# Antibody Fv substitutions against a ribbon-helix-helix antitoxin

The target is a ribbon-helix-helix domain protein from Oscillospiraceae, the antitoxin component of a toxin-antitoxin system.

Target sequence: MNNPVTTREWIGRRRLRASVDRTLGVKVPKAVFDEAEAYARRKMAFQNEVLGLDRGDEYLKLLIPDVIREMALAARYDGRRATA

Starting Fv: VH: QVQLQQSDAELVKPGASVKISCKASGYILKDYDIHWVKQKPEQGLEWIGYIIHYYGYTKYNEKFKGKATLTADKSSSTAYMQLNSLTSEDSAVYFCKMEGQRYWGQGTTLTVSS VL: DIVMTQSQKFMSTSLGNRVSVTCKASQNVNNRLAWFQQKPGQSPKTLIYSASRRASGVPDRFTGSGSGTDFTLTINNVQSEDLAEYFCQQRSSFPRTFGGGTKLEIK

The site comprises helical residues K43, Q47–L51, E58, Y59, L62, L63, D66 and E70, plus the G52–R55 loop. Binder residues are marked HC (heavy chain) or LC (light chain), and unmarked residues are the target's. Numbering is sequential along each chain. All structures and binding effects here are model predictions, not experimental findings.

Initially, HC D31 and HC D33 form salt bridges with R55, HC Y55 and HC Y57 lie against L62, and LC R32, LC R91 and LC R96 engage the loop. Each candidate is compared with the working design, the best so far.

## Candidate 1: HC D31→W, HC Y55→L, LC R96→E

Predicted affinity falls sharply, with no reliable binding pose. Tryptophan cannot keep the salt bridge from HC D31 (CDR-H1) to R55, and leucine cannot reproduce the hydrogen bond from HC Y55 (CDR-H2) to D66. LC R96→E (CDR-L3) turns the partner of D54 negative. Any of these could contribute.

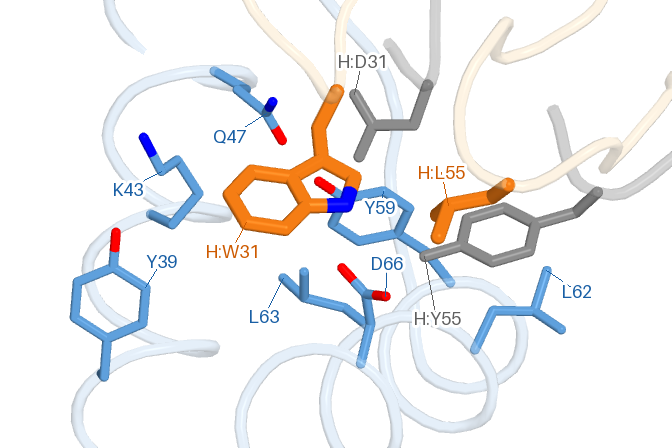
HC D31→W and HC Y55→L near Y59, L62 and D66, with old side chains gray, new ones orange and target residues blue. Dashes in these pictures mark polar contacts in a single prediction; only those that persist from model to model count as bonds in the text.

## Candidate 2: HC Y55→F, HC G100→P, LC Y49→F

Predicted affinity rises, and this becomes the working design. HC F55 gives up the hydrogen bond to D66 but adds packing against L63, while neighboring HC Y54 takes up bonding to D66. In CDR-H3, HC P100 rests on L51 and L53, where glycine only grazed L51. Framework residue LC F49 loosens its contact with G52. Better coverage of the leucines may explain the gain, though no substitution is isolated.

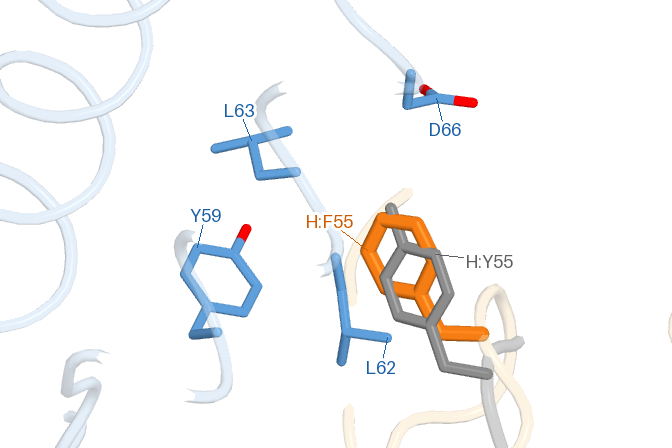
HC Y55→F beside Y59, L62, L63 and D66.

## Candidate 3: LC N30→G, LC R32→K

This CDR-L1 pair raises predicted affinity and is carried forward. LC position 30 has no stable target contact before or after. LC K32 loses arginine's hydrogen bond to the L53 backbone and only brushes N48 and L53. The contacts do not explain the improvement.

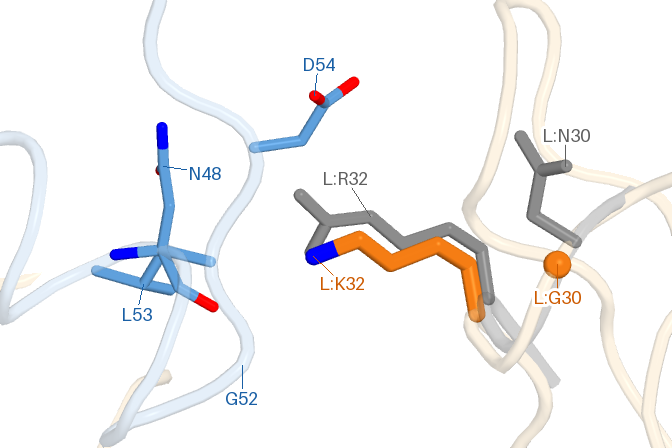
LC N30→G and LC R32→K near N48, L53 and D54.

## Candidate 4: HC P100→G, LC F49→Y, LC S92→D

A large fall in predicted affinity follows. LC Y49 hydrogen-bonds to the V50 backbone and packs against G52, but HC G100 gives up proline's packing on L51 and L53. LC D92 (CDR-L3), like serine, sits at the edge of D54, now with a matching negative charge. The HC D33 salt bridge to R55 and the HC F55 contact with L63 disappear, suggesting wider disruption.

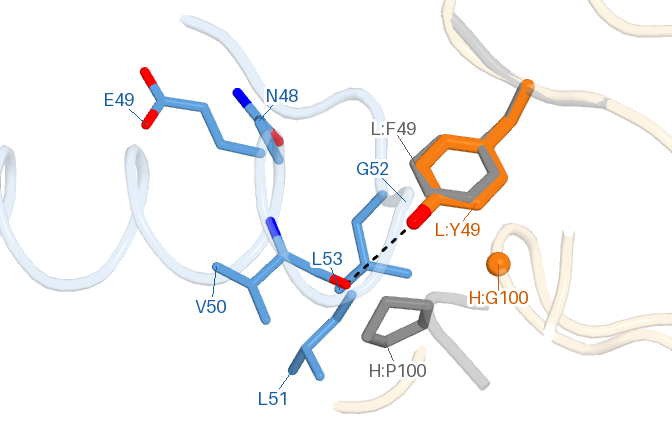
LC F49→Y and HC P100→G overlaid along N48–L53.

## Candidate 5: HC D33→G, LC F94→Y, LC R96→G

Predicted affinity drops steeply, and the complex cannot be placed with confidence. The glycines remove the salt bridges from HC D33 (CDR-H1) to R55 and from LC R96 to D54. LC F94 (CDR-L3) had no persistent contact, so the lost charge pairs are the likelier cause.

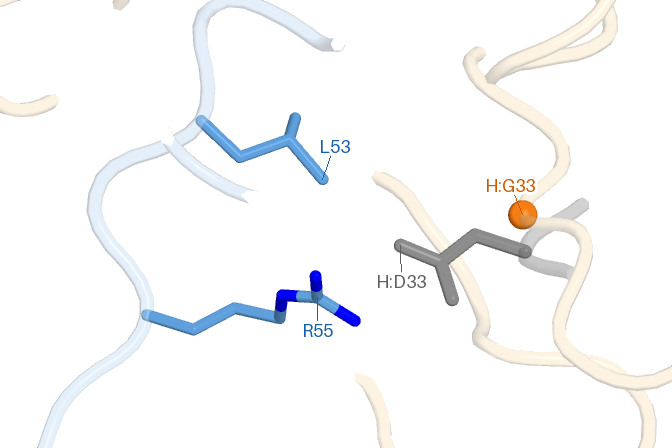
HC D33→G near L53 and R55.

## Candidate 6: HC D31→N, HC Y54→S, HC Y57→K

Predicted affinity falls heavily, leaving no dependable pose. In the working design, HC D31 pairs with K43 and R55 and hydrogen-bonds to Q47 and Y59. Asparagine keeps its shape but lacks its charge. The other substitutions remove CDR-H2 rings that lie against D66 (HC Y54) and against E58 and L62 (HC Y57), so both charge and packing may suffer.

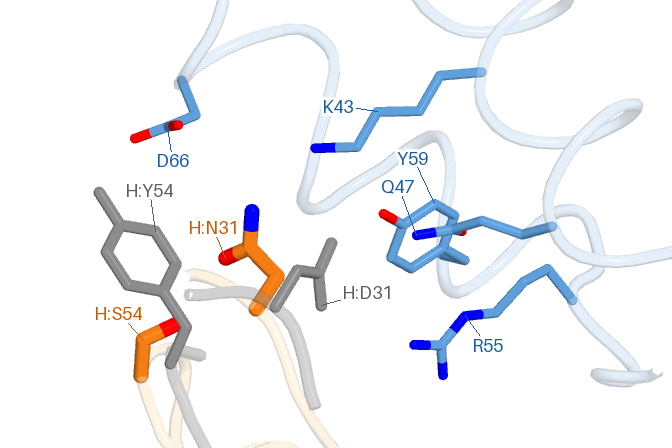
HC D31→N and HC Y54→S overlaid on the earlier pose near K43, R55, Y59 and D66.

## Candidate 7: HC P100→G, LC S92→D

Here predicted affinity falls. HC G100 again only skims L51–L53, and LC D92 stays marginally in touch with D54. Hydrogen bonds from HC R102 and LC R53 to the target backbone vanish, although HC K30 gains a salt bridge to D66. The fall is smaller than in candidate 4, suggesting that LC Y49 adds a cost in this background.

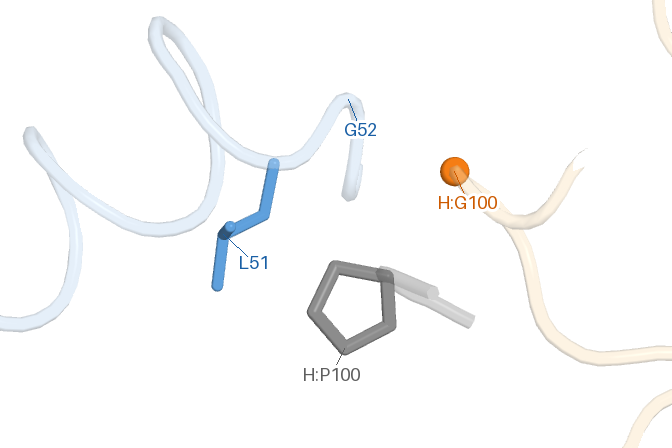
HC P100→G overlaid beside L51 and G52.

## Candidate 8: HC E99→Q, HC P100→L, LC S92→N

The loss of predicted affinity is large, and no credible pose emerges. HC E99 (CDR-H3) and LC S92 had only glancing contacts, with L53 and D54 respectively. Leucine is hydrophobic like HC P100, but its longer, branched side chain may crowd L51 and L53.

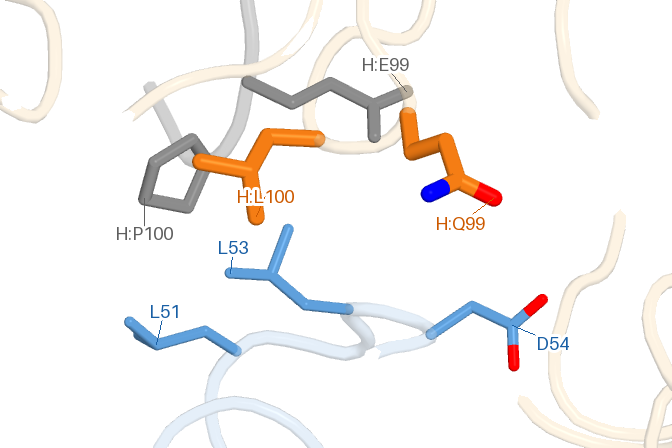
HC E99→Q and HC P100→L near L51, L53 and D54.

## Candidate 9: HC Y50→F, HC I52→F

Predicted affinity falls a long way, with the pose unresolved. Both CDR-H2 residues lightly touched R55, and HC I52 also approached Y59 and L62. Such faint contacts explain little, though the lost hydroxyl or the added ring could disturb the surroundings of R55.

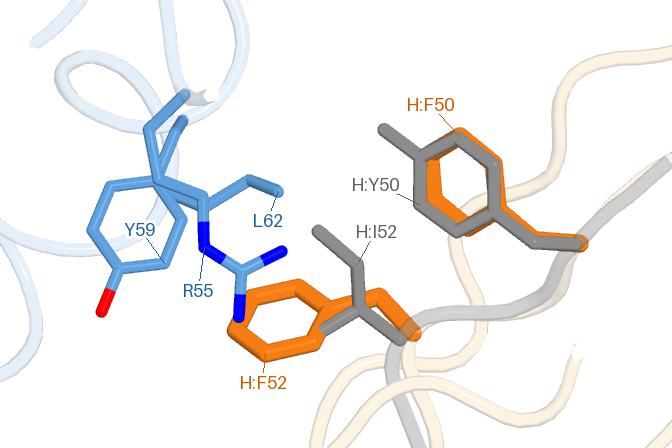
HC Y50→F and HC I52→F overlaid on the earlier pose near R55, Y59 and L62.

## Candidate 10: HC F55→Y, LC K32→R, LC F94→D

These substitutions lower predicted affinity. HC Y55 regains its hydrogen bond to D66 but leaves L63, and HC Y54 loses its hold on D66. LC R32 gains a salt bridge to D54 and a bond to the L53 backbone, while LC position 94 stays out of contact. The added polar contacts apparently fail to offset the losses along the helix.

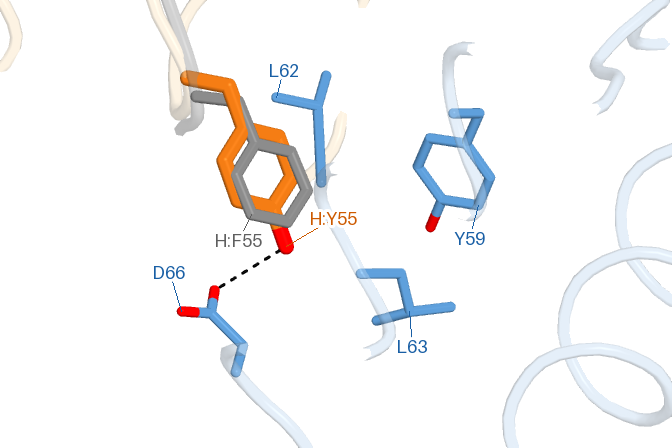
HC F55→Y beside Y59, L62, L63 and D66.

## Candidate 11: HC D33→N, HC I52→L, HC P100→L

Predicted affinity falls markedly, and no trustworthy pose is found. HC N33 lacks the charge that paired with R55, HC L52 reshapes a side chain bordering Y59 and L62, and HC L100 again adds bulk where proline met L51 and L53. Their effects cannot be separated.

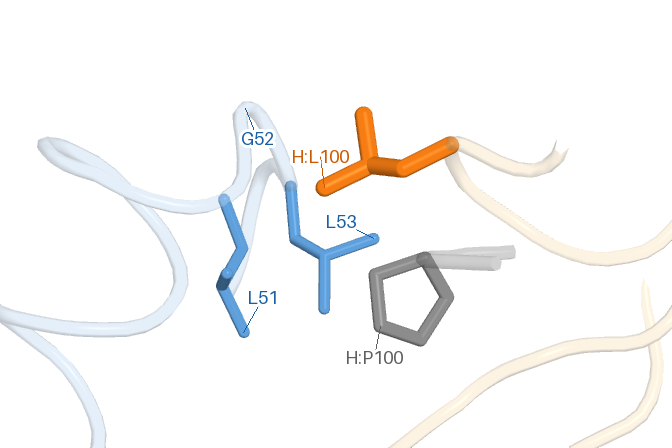
HC P100→L overlaid on the earlier pose beside L51–L53.

## Candidate 12: HC K30→M, HC F55→M

Predicted affinity plunges, and the binding position becomes uncertain. HC K30 (CDR-H1) had no lasting contact, whereas HC F55 lay against L62, L63 and D66. Flexible methionine may be a poor replacement for a flat ring there, although losing the lysine could also matter.

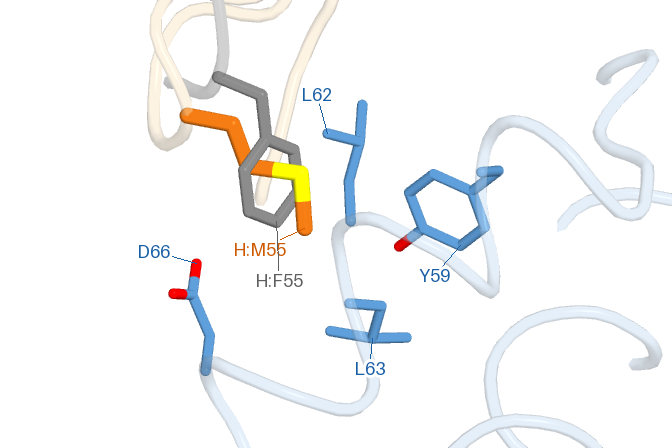
HC F55→M beside Y59, L62, L63 and D66.

## Candidate 13: HC H53→P, HC P100→G

Predicted affinity rises, giving a new working design. HC position 53 (CDR-H2) touches the target steadily in neither form, and HC G100 surrenders proline's packing. However, HC L29 now packs against L51, HC D31 recovers a backbone hydrogen bond with R55, and HC Y57 bonds to E58. HC P100→G also appeared in candidates 4 and 7, so its partners matter. HC P53 may help by shaping CDR-H2.

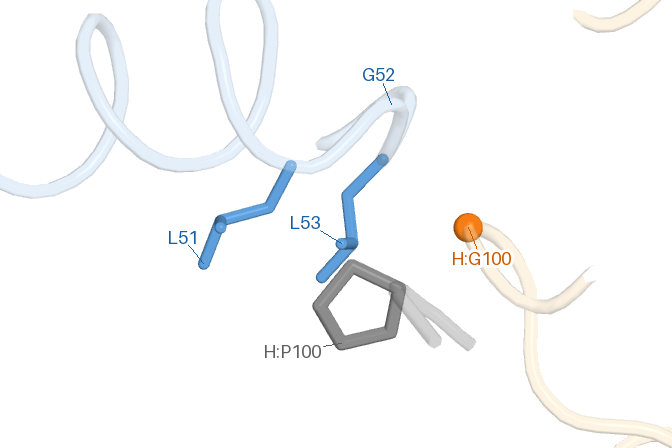
HC P100→G overlaid beside L51, G52 and L53.

## Candidate 14: HC L29→I, LC F49→Y

Predicted affinity is essentially unchanged, and the working design stays. Isoleucine covers L51 from CDR-H1 as leucine did, and either LC ring rests on G52. HC D31 adds a hydrogen bond to Q47 without evident benefit.

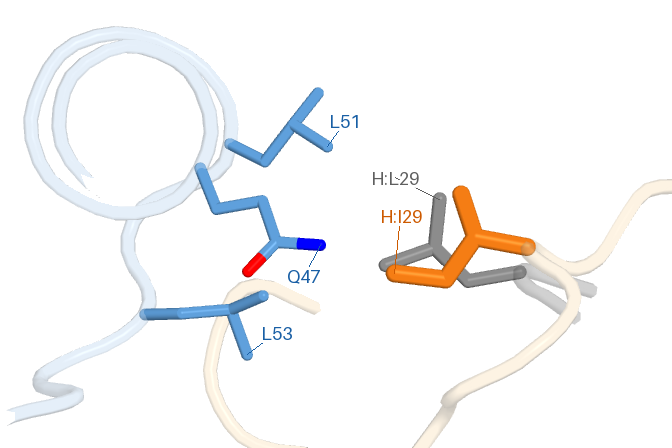
HC L29→I near Q47, L51 and L53.

## Candidate 15: HC Y54→G, LC K32→R, LC F49→Y

A steep fall in predicted affinity results. HC G54 loses tyrosine's packing and hydrogen bond with D66, and HC F55 slips off Y59. LC R32 keeps the D54 salt bridge that lysine now makes and adds backbone bonds, while LC Y49 stays on G52. The missing HC Y54 ring is the most plausible cause.

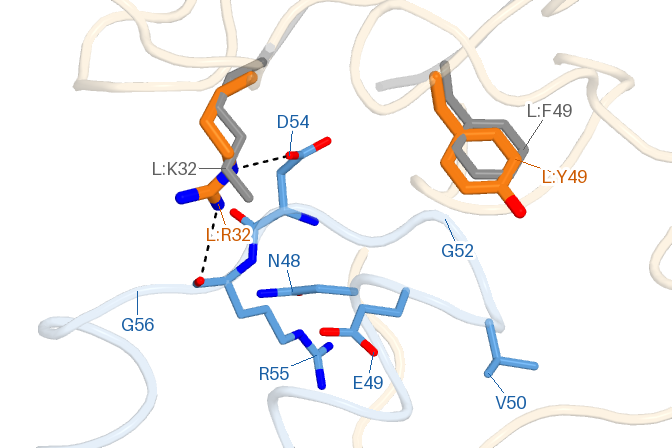
LC K32→R and LC F49→Y near G52, D54 and R55.

## Candidate 16: HC F55→Y, HC Y57→N, LC R96→E

Predicted affinity falls substantially. HC Y55 retains only L62, losing Y59, L63 and D66. HC N57 also keeps L62 but releases E58, as does HC K59. LC E96 replaces a hydrogen bond to the D54 backbone with a negative charge near that aspartate. Thinner packing and repulsion probably both contribute.

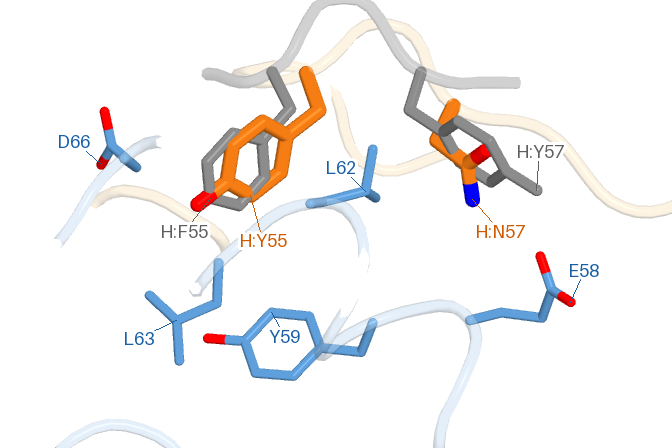
HC F55→Y and HC Y57→N near E58, Y59, L62, L63 and D66.

## Candidate 17: HC Y57→R, HC G100→T, LC R96→H

Once more predicted affinity falls sharply, without a convincing pose. Arginine could pair with E58 but removes the HC Y57 ring that covers E58 and L62. HC T100 adds a branched side chain beside L51–L53, and LC H96, shorter and mostly neutral, may not reach the D54 backbone.

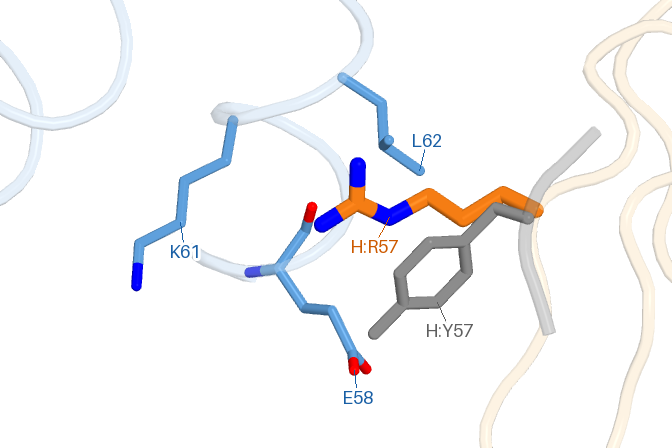
HC Y57→R overlaid on the earlier pose near E58, K61 and L62.

## The final design

Candidate 13 is the best overall, with a confidently modelled interface and predicted affinity far above the start. It carries HC H53→P, HC Y55→F, LC N30→G, LC R32→K and LC Y49→F, with HC position 100 back to glycine.

Final Fv: VH: QVQLQQSDAELVKPGASVKISCKASGYILKDYDIHWVKQKPEQGLEWIGYIIPYFGYTKYNEKFKGKATLTADKSSSTAYMQLNSLTSEDSAVYFCKMEGQRYWGQGTTLTVSS VL: DIVMTQSQKFMSTSLGNRVSVTCKASQNVGNKLAWFQQKPGQSPKTLIFSASRRASGVPDRFTGSGSGTDFTLTINNVQSEDLAEYFCQQRSSFPRTFGGGTKLEIK

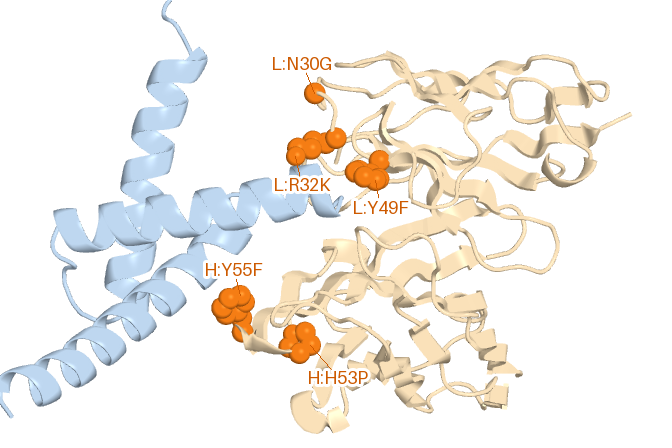
The final complex, with the target pale blue, the binder pale orange and side chains that differ from the start as orange spheres.

## What this target wants from a binder

The predictions favor complementary charges around the loop. Acidic HC D31 and HC D33 hold R55, with HC D31 also reaching K43 and Y59. Basic LC K32 and LC R91 pair with D54, and LC R96 bonds to its backbone.

Along the helix, they favor aromatic rings: HC Y54 at D66, HC F55 across Y59, L62 and L63, and HC Y57 at E58 and L62, supported by HC K59 pairing with E58. Leucine or isoleucine at HC position 29 suits L51, and a ring at LC position 49 covers G52. HC position 100 accommodates glycine or proline, depending on its context.

The predictions disfavor neutralizing the HC aspartates, adding acids near D54, replacing the CDR-H2 rings with nonaromatic side chains, and placing branched residues at HC position 100. Because every candidate combines substitutions, these single-position preferences remain inferences.